Client: The target is a DUF2218 domain-containing protein from Gammaproteobacteria: MKYAITYIETEKASKYLSVLCRHFSRKVAATWNEAHGEINFPVGRCMMIVNDNELLIECRSKDEEQLEKQQTIIDSHLHLFSRREPIEAVWQYSTQPARVVTN

The starting binder is a nanobody, numbered sequentially along its chain: EVQLQASGGGFVQPGGSLRLSCAASGSTFSDDMMGWFRQAPGKEREFVSAIDADGGDESYYADSVKGRFTISRDNSKNTVYLQMNSLRAEDTATYYCAPIPHFKPVDSYDYWGQGTQVTVSS

Structure prediction before any mutation:
């Protein structure tokens, strides 16, 4: 499995989770609430976690090509939805899942 | 498949106004977030504006058009509109409408159609 992970600090973390999940849910299997979201693309799984003002986004795919496709989809939509608050996500790539810190 | 017809383009002087329309035929227009895009000769197609699907009330704008353009929709007519005010020469382009995709990056559509030409010139 290949992972692409970003942590975004924003007061609108829960809003971005919700608008992303709602948009994709119209054509893609997605489940979410104010703190967690999951989107199951054909090319992989996207997981989102809100912790206070932090939005964690984790894309998981079988290989680097599918991961790049998934990450590019998510990144371009996040850029669209965050136009009132320009966000440049910094993506880190790994073979390990995101380390989730729950308090 | 949704078929989209953009119209309302034309020639206008700087500072003028135009209203573009994009009528959809076929499927679930009210379920799709809709966008306007434009392409000037020799340039890449760029995002102009988008409006949420039914149940949302958000509108999004490129910085270059913010405050001058207004997107709206009428789901009873399966139509999205772009009101363009205070037009400038740099707004000259072919304008396209399309749903915001679910399986591709925002500006990667398969079916752009012919679009509608907007020419801003003195």
């Amino acid at each position: 499995m290949k992972y692409a992970i970003t942590y975004i600090e924003t007061e609108k973390a829960s809003k971005y989770l919700s608008v992303l999940c709602r948009h994709f849910s119209r054509k893609v299997a997605a489940t979410w609430n104010e703190a967690h979201g999951e989107i199951n693309f054909p090319v992989g799984r996207c997981m989102m976690i809100v912790n206070d003002n932090e939005l964690l986004i984790e894309c998981r795919s079988k290989d680097e090509e599918q991961l790049e496709k998934q990450q590019t989809i998510i990144d371009s939509h996040l850029h669209l939805f965050s136009r009132r608050e320009p966000i440049e996500a910094v993506w880190q790539y790994s073979t390990q899942p995101a380390r989730v810190v729950t308090n | 498949e949704v078929q989209l017809q953009a119209s309302g383009g034309g020639f206008v002087q700087p500072g003028g106004s135009l209203r573009l329309s994009c009528a959809a035929s076929g499927s679930t227009f009210s379920d799709d977030m809709m966008g306007w895009f434009r392409q000037a000769p020799g340039k890449e197609r760029e995002f102009v504006s988008a409006i949420d699907a039914d149940g949302g009330d958000e509108s999004y704008y490129a910085d270059s058009v913010k405050g001058r353009f207004t997107i709206s929709r009428d789901n009873s007519k399966n139509t999205v509109y772009l009101q363009m005010n205070s037009l400038r020469a740099e707004d000259t382009a072919t304008y396209y409408c399309a749903p915001i995709p679910h399986f591709k990056p925002v500006d990667s559509y398969d079916y752009w159609g012919q679009g509608t030409q907007v020419t801003v010139s003195s």

Where do they meet?

Consultant: Mostly on the target's helices, around His23, Arg26, Lys27, His77, Leu80 and Phe81. The binder's CDR3 loop supplies many contacts, with others from CDR1, CDR2 and the framework. All structures and effects here are computed predictions, with no experiment behind them.

Client: How would you describe the impact of M33I, F103Y and K104N on binding?

Consultant: Strongly negative, by prediction. Originally, the binder's Met33 in CDR1 rests on the target's Leu80 and Phe81. In CDR3, Phe103 meets the target's Lys27, Val28 and Pro42, while Lys104 grazes Ile73 and His77. The mutant has no reliable pose, so the cause is unclear.

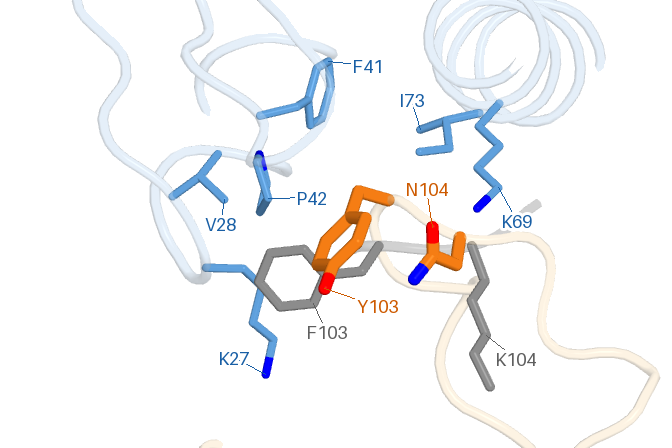
F103Y and K104N near target Lys27, Val28 and Ile73, with old side chains gray, new ones orange and target residues blue. Here and below, any dashes link polar atoms that lie close in one sampled model; some don't hold up in repeat predictions, and the text doesn't count them.

Client: Is the M33I, I100L mutant a stronger binder?

Consultant: Yes, it is predicted to be stronger and becomes the running best. The binder's residue 33 trades the target's Leu80 for His23, keeping Phe81, while residue 100 in CDR3 trades His23 for Phe81, keeping Leu80. The reshaped hydrophobic pair may fit this patch better, although the binder's His102 loses a hydrogen bond to the target's His23 backbone.

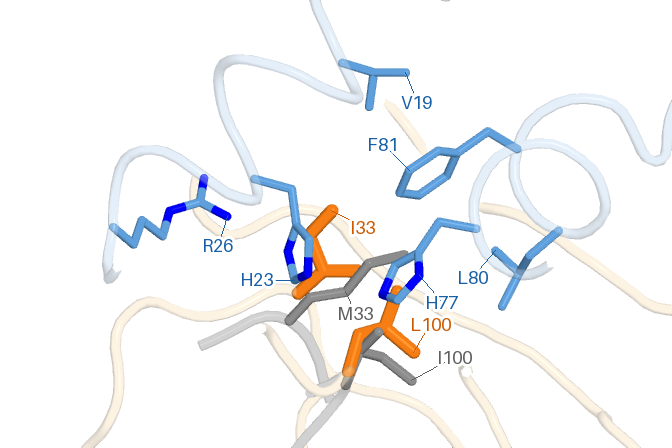
I100L and M33I beside target His23, Leu80 and Phe81.

Client: Is the P101E, F103W, P105K mutant a weaker or stronger partner for the target?

Consultant: Much weaker, the prediction suggests, with no dependable pose. In the running best, the binder's Pro101 hydrogen-bonds through its backbone to the target's His23 and His77, and Pro105 leans on Thr72. Replacing both prolines may loosen CDR3, and tryptophan may crowd Phe103's spot.

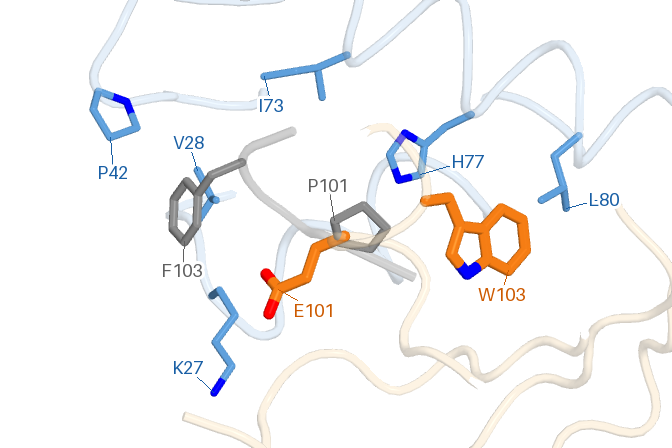
F103W and P101E overlaid on the earlier pose, near target Lys27, Pro42 and His77.

Client: Tell me plainly whether F103Y with K104N helps or harms binding.

Consultant: It harms predicted binding severely. Once more, no trustworthy pose replaces the binder's Phe103 contacts with the target's Lys27, Val28 and Pro42. The pair fares badly in both backgrounds so far, which says little about either mutation alone.

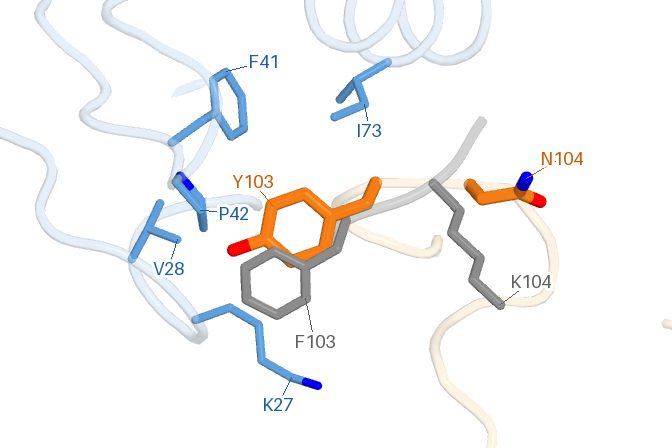
F103Y and K104N near target Lys27, Val28, Pro42 and Ile73.

Client: What happens to binding when the binder carries E58L and K104Y?

Consultant: Predicted binding deteriorates sharply, and the pose becomes uncertain. The binder's Glu58 in CDR2 forms a salt bridge with the target's Lys15, which leucine cannot do. That loss may matter, but tyrosine also puts a bulky ring where Lys104 only skims the target.

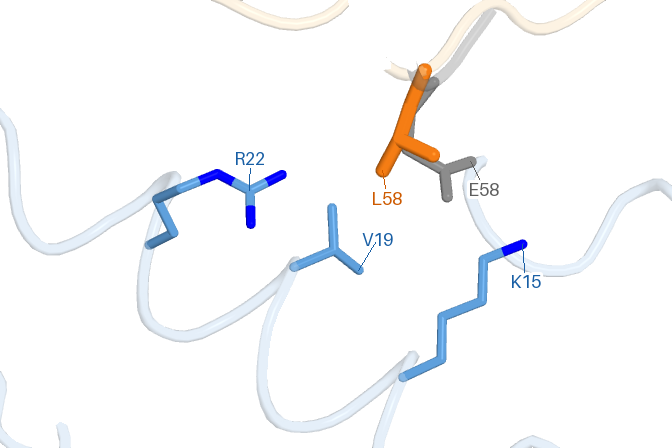
E58L overlaid on the earlier pose, near target Lys15, Val19 and Arg22.

Client: How would you describe the impact of A53G, H102Y and F103Y?

Consultant: Positive, according to the prediction, and all three join the running best. The binder's Tyr102 keeps histidine's contacts with the target's His23 and Lys27 and adds Arg26. Tyr103 retains phenylalanine's packing and gains a hydrogen bond to the target's Lys27 backbone. In CDR2, Gly53 gives up alanine's faint touch on the target's Arg26. The tyrosines plausibly help, since rings can lie along lysine and arginine side chains, though no mutation is isolated.

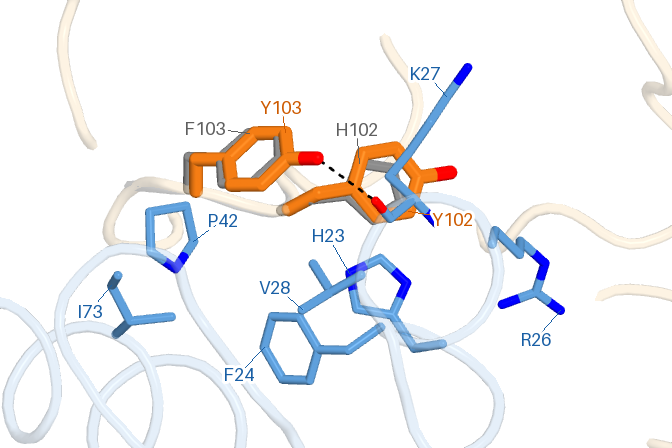
H102Y and F103Y among target His23, Arg26, Lys27, Val28 and Pro42.

Client: Is the D32F, Y102R, K104D mutant a stronger binder?

Consultant: No, it is predicted to be far weaker, with no settled pose. The binder's Asp32 in CDR1 and Lys104 make only glancing contacts, but Tyr102 lies against the target's His23, Arg26 and Lys27. Arginine there could be repelled by those positive neighbours, while D32F removes a nearby negative charge.

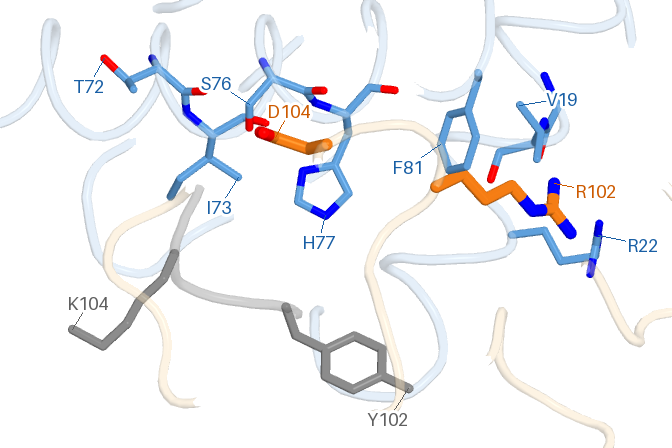
Y102R and K104D overlaid on the earlier pose, with target Arg22, Ile73 and His77.

Client: Is the Y102D, V106A mutant a weaker or stronger partner?

Consultant: Far weaker, it appears from the modelling, which finds no convincing pose. Aspartate offers the target's Arg26 and Lys27 an opposite charge but lacks the ring of the binder's Tyr102. Alanine shortens the binder's Val106, which sits against the target's Ser76, His77 and Leu80. Both mutations could cost packing.

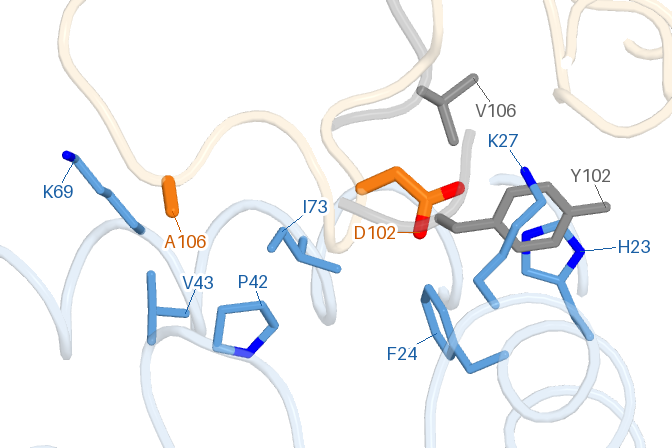
Y102D and V106A, with target His23, Phe24, Lys27 and Ile73.

Client: Tell me plainly whether D31A with P101S helps or harms.

Consultant: It does considerable harm to predicted binding. In CDR1, the binder's Asp31 has a backbone hydrogen bond to the target's Arg26, which Ala31 only brushes. Ser101 preserves proline's backbone bonds to the target's His23 and His77. The cost may come from the weakened Arg26 contact, a more flexible CDR3, or both.

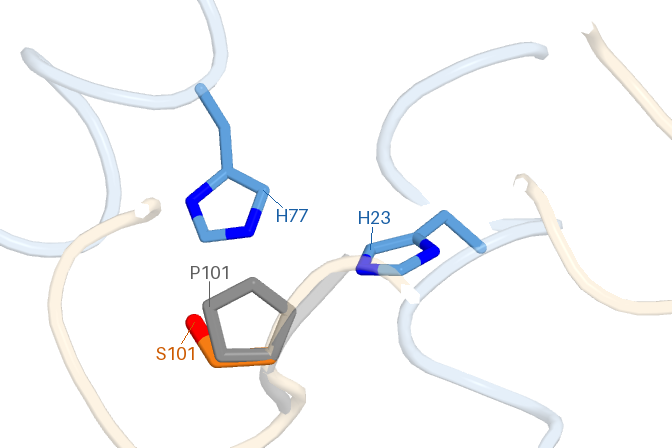
P101S beside target His23 and His77.

Client: What happens to binding with L100F and Y103W?

Consultant: It is expected to fall steeply, and no pose is reliable. The binder's Leu100 nestles against the target's Leu80 and Phe81, where phenylalanine may be too large. Tryptophan enlarges the binder's residue 103 and lacks the tyrosine hydroxyl, the likely partner of the target's Lys27 backbone.

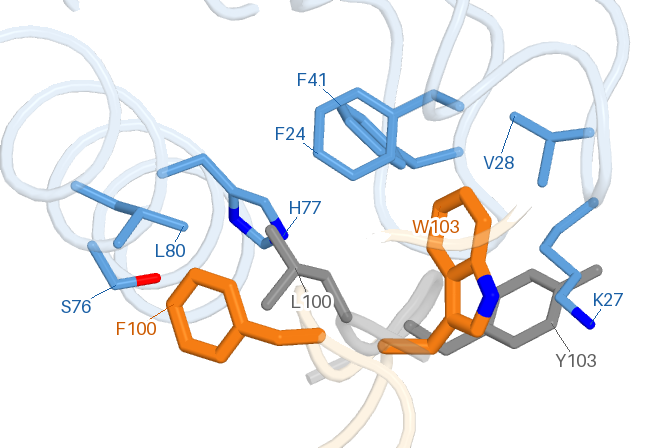
Y103W and L100F, with target Lys27, Val28, His77 and Leu80.

Client: How would you describe the impact of Y103Q and P105Q?

Consultant: Very negative in the prediction, with the pose left undetermined. Glutamine can hydrogen-bond, but offers no ring to replace the binder's Tyr103 against the target's Val28 and Pro42. The binder also loses rigid Pro105 beside the target's Thr72, so packing and loop shape may both suffer.

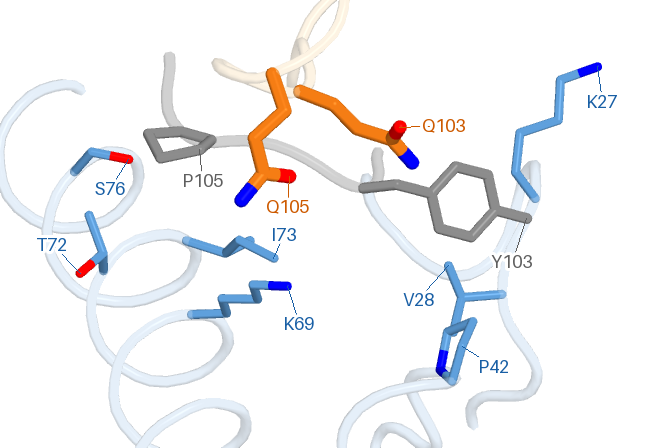
Y103Q and P105Q overlaid on the earlier pose, near target Lys27, Pro42 and Thr72.

Client: Is the I33A, D54L mutant a stronger binder?

Consultant: No, the modelling makes it much weaker and cannot place it with confidence. Alanine may leave a gap where the binder's Ile33 meets the target's His23 and Phe81. In CDR2, leucine replaces the binder's Asp54, removing a negative charge that lightly touches the target's Arg22.

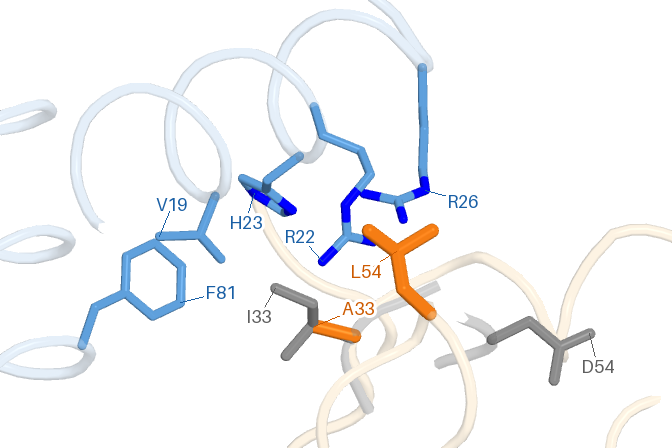
I33A and D54L overlaid on the earlier pose, near target Arg22, His23 and Phe81.

Client: Is the K104N, Y109P mutant a weaker or stronger partner?

Consultant: Stronger, the prediction indicates, and it is now the running best. The binder's Asn104 grazes the target's Ile73 and His77, as lysine does, plus Lys69. Residue 109 in CDR3 has no lasting target contact before or after. Elsewhere, the binder's Phe47, Asp52 and Ser59 lose interactions with the target's Arg83, Arg22 and Arg84, respectively. The contacts don't explain the gain, though proline might steady the loop.

Notice that Tyr103 and Asn104, which fare badly together earlier, are accepted now that the binder also has Gly53, Tyr102 and Pro109. Context evidently matters.

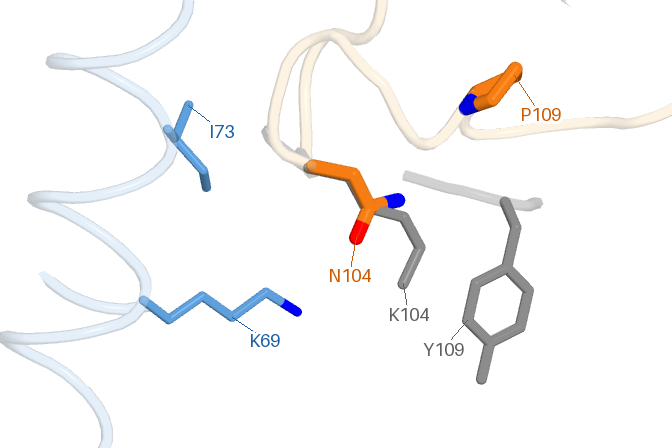
K104N and Y109P, with target Lys69 and Ile73.

Client: Tell me plainly whether D32S with Y103D helps or harms.

Consultant: It harms predicted binding greatly, leaving no credible pose. The binder's Asp32 now has a salt bridge to the target's Arg26, which serine cannot keep. Aspartate at 103 swaps a ring for a charge beside the target's nonpolar Val28 and Pro42. Either change could be costly.

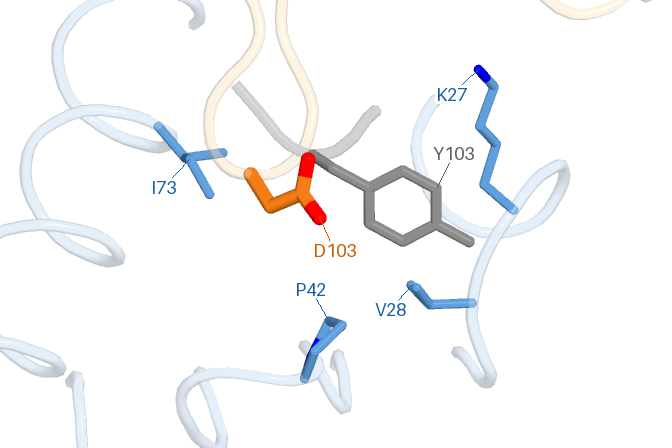
Y103D near target Lys27, Val28, Pro42 and Ile73.

Client: What happens to binding with I33M, P101V and Y102W?

Consultant: The computed binding drops a long way, and the pose is unresolved. Methionine returns where the binder's Ile33 meets the target's His23 and Phe81. Valine removes Pro101's backbone constraint, and tryptophan may not fit Tyr102's place against the target's His23, Arg26 and Lys27. Their effects can't be separated.

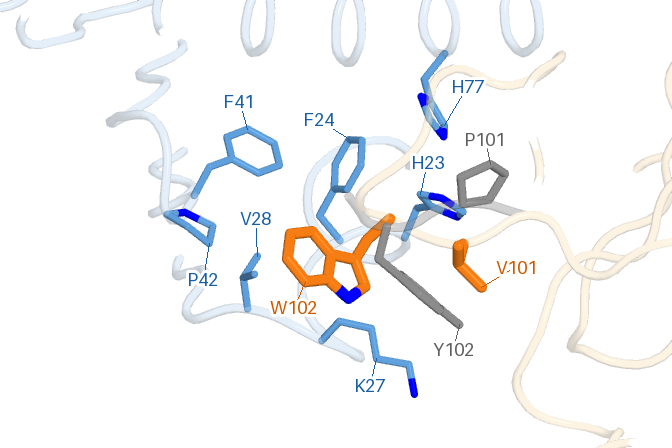
Y102W and P101V near target His23, Phe24, Lys27 and His77.

Client: How would you describe the impact of Y102P and V106I?

Consultant: Heavily negative, as predicted, with no firm pose. Proline removes the binder's Tyr102 ring from the target's His23, Arg26 and Lys27, and may distort CDR3. Isoleucine adds just one carbon where the binder's Val106 meets the target's Ser76, His77 and Leu80, so it may simply be a bystander.

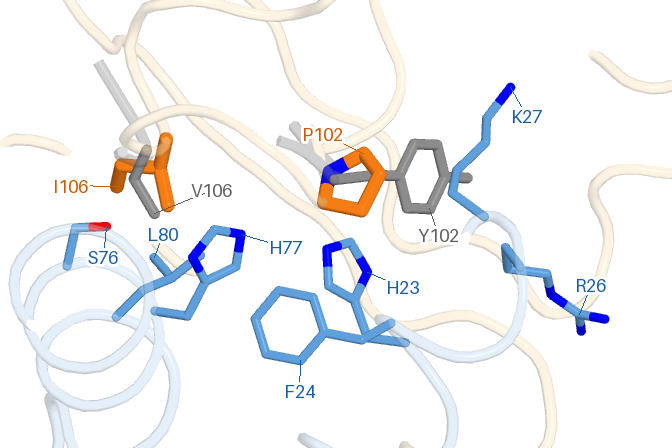
Y102P and V106I near target His23, Lys27, Ser76 and Leu80.

Client: Is the Y102F, N104S mutant a stronger binder?

Consultant: No, it is modelled as far weaker, and the pose shifts. The binder's Phe102 keeps the target's Lys27 but exchanges His23 and Arg26 for Phe24 and a backbone hydrogen bond to His77. Ser104 skims the target's Ser76 and His77. The binder's Tyr103 loses both its hydrogen bond and its packing with the target's Lys27, and new contacts elsewhere apparently don't compensate. Tyr102's hydroxyl may help position the loop, though N104S could also be responsible.

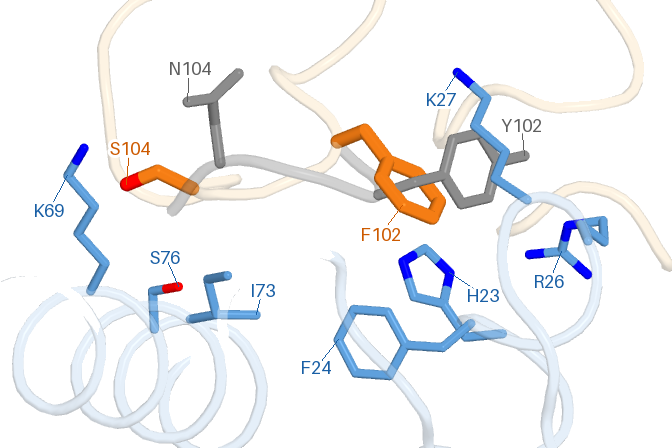
Y102F and N104S near target His23, Phe24, Lys27 and Ser76.

Client: Is the P101S, N104L mutant a weaker or stronger partner?

Consultant: Weaker, going by the prediction, though less drastically. The binder's Ser101 again keeps the backbone bonds to the target's His23 and His77, and Leu104 only grazes Ile73 and His77. The binder's Leu100 loses its packing on the target's His77, while Phe47, Asp52 and Glu58 gain contacts. Both P101S mutants decline, hinting that proline's rigidity matters, but each carries a second mutation.

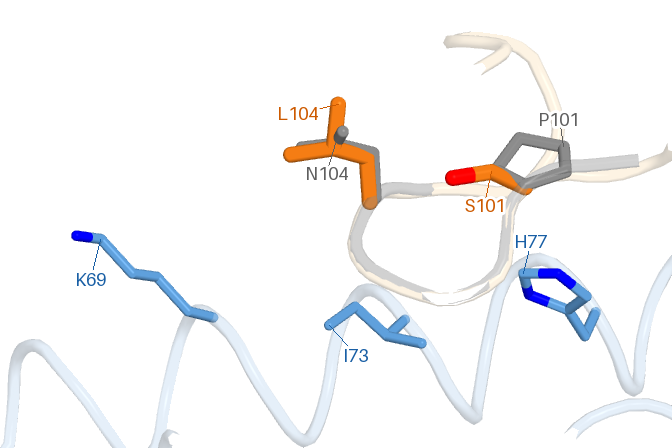
P101S and N104L near target Lys69, Ile73 and His77.

Client: Which design is best overall?

Consultant: The one carrying M33I, A53G, I100L, H102Y, F103Y, K104N and Y109P. It has a confidently modelled interface and is predicted to bind far better than the start.

Its sequence is: EVQLQASGGGFVQPGGSLRLSCAASGSTFSDDIMGWFRQAPGKEREFVSAIDGDGGDESYYADSVKGRFTISRDNSKNTVYLQMNSLRAEDTATYYCAPLPYYNPVDSPDYWGQGTQVTVSS

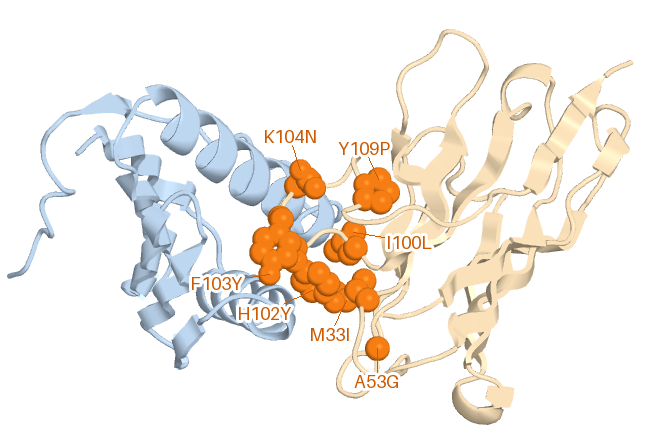
The final complex, with the target pale blue, the binder pale orange and side chains that differ from the start as orange spheres.

Client: So what does this target want from a binder?

Consultant: The predictions favor medium-sized hydrophobic side chains against the target's His23, His77, Leu80 and Phe81, supplied by the binder's Ile33, Leu100 and Val106, with framework Phe47 and Tyr60 alongside. They favor tyrosines at binder positions 102 and 103, flanking the target's Lys27, and prolines at 101 and 105, which probably hold CDR3 in shape. Acidic binder residues complement the target's positive charges: Asp31 and Asp32 pair with Arg26, Glu58 with Lys15 and Arg84, and Asp63 with Arg83.

Mutants tend to fare poorly when they put tryptophan, a charge or a nonaromatic residue at binder position 102 or 103, shrink the hydrophobic residues, replace those prolines or remove the acids. Since mutations always come in groups here, these are predicted preferences for combinations, and each needs judging alongside its neighbours.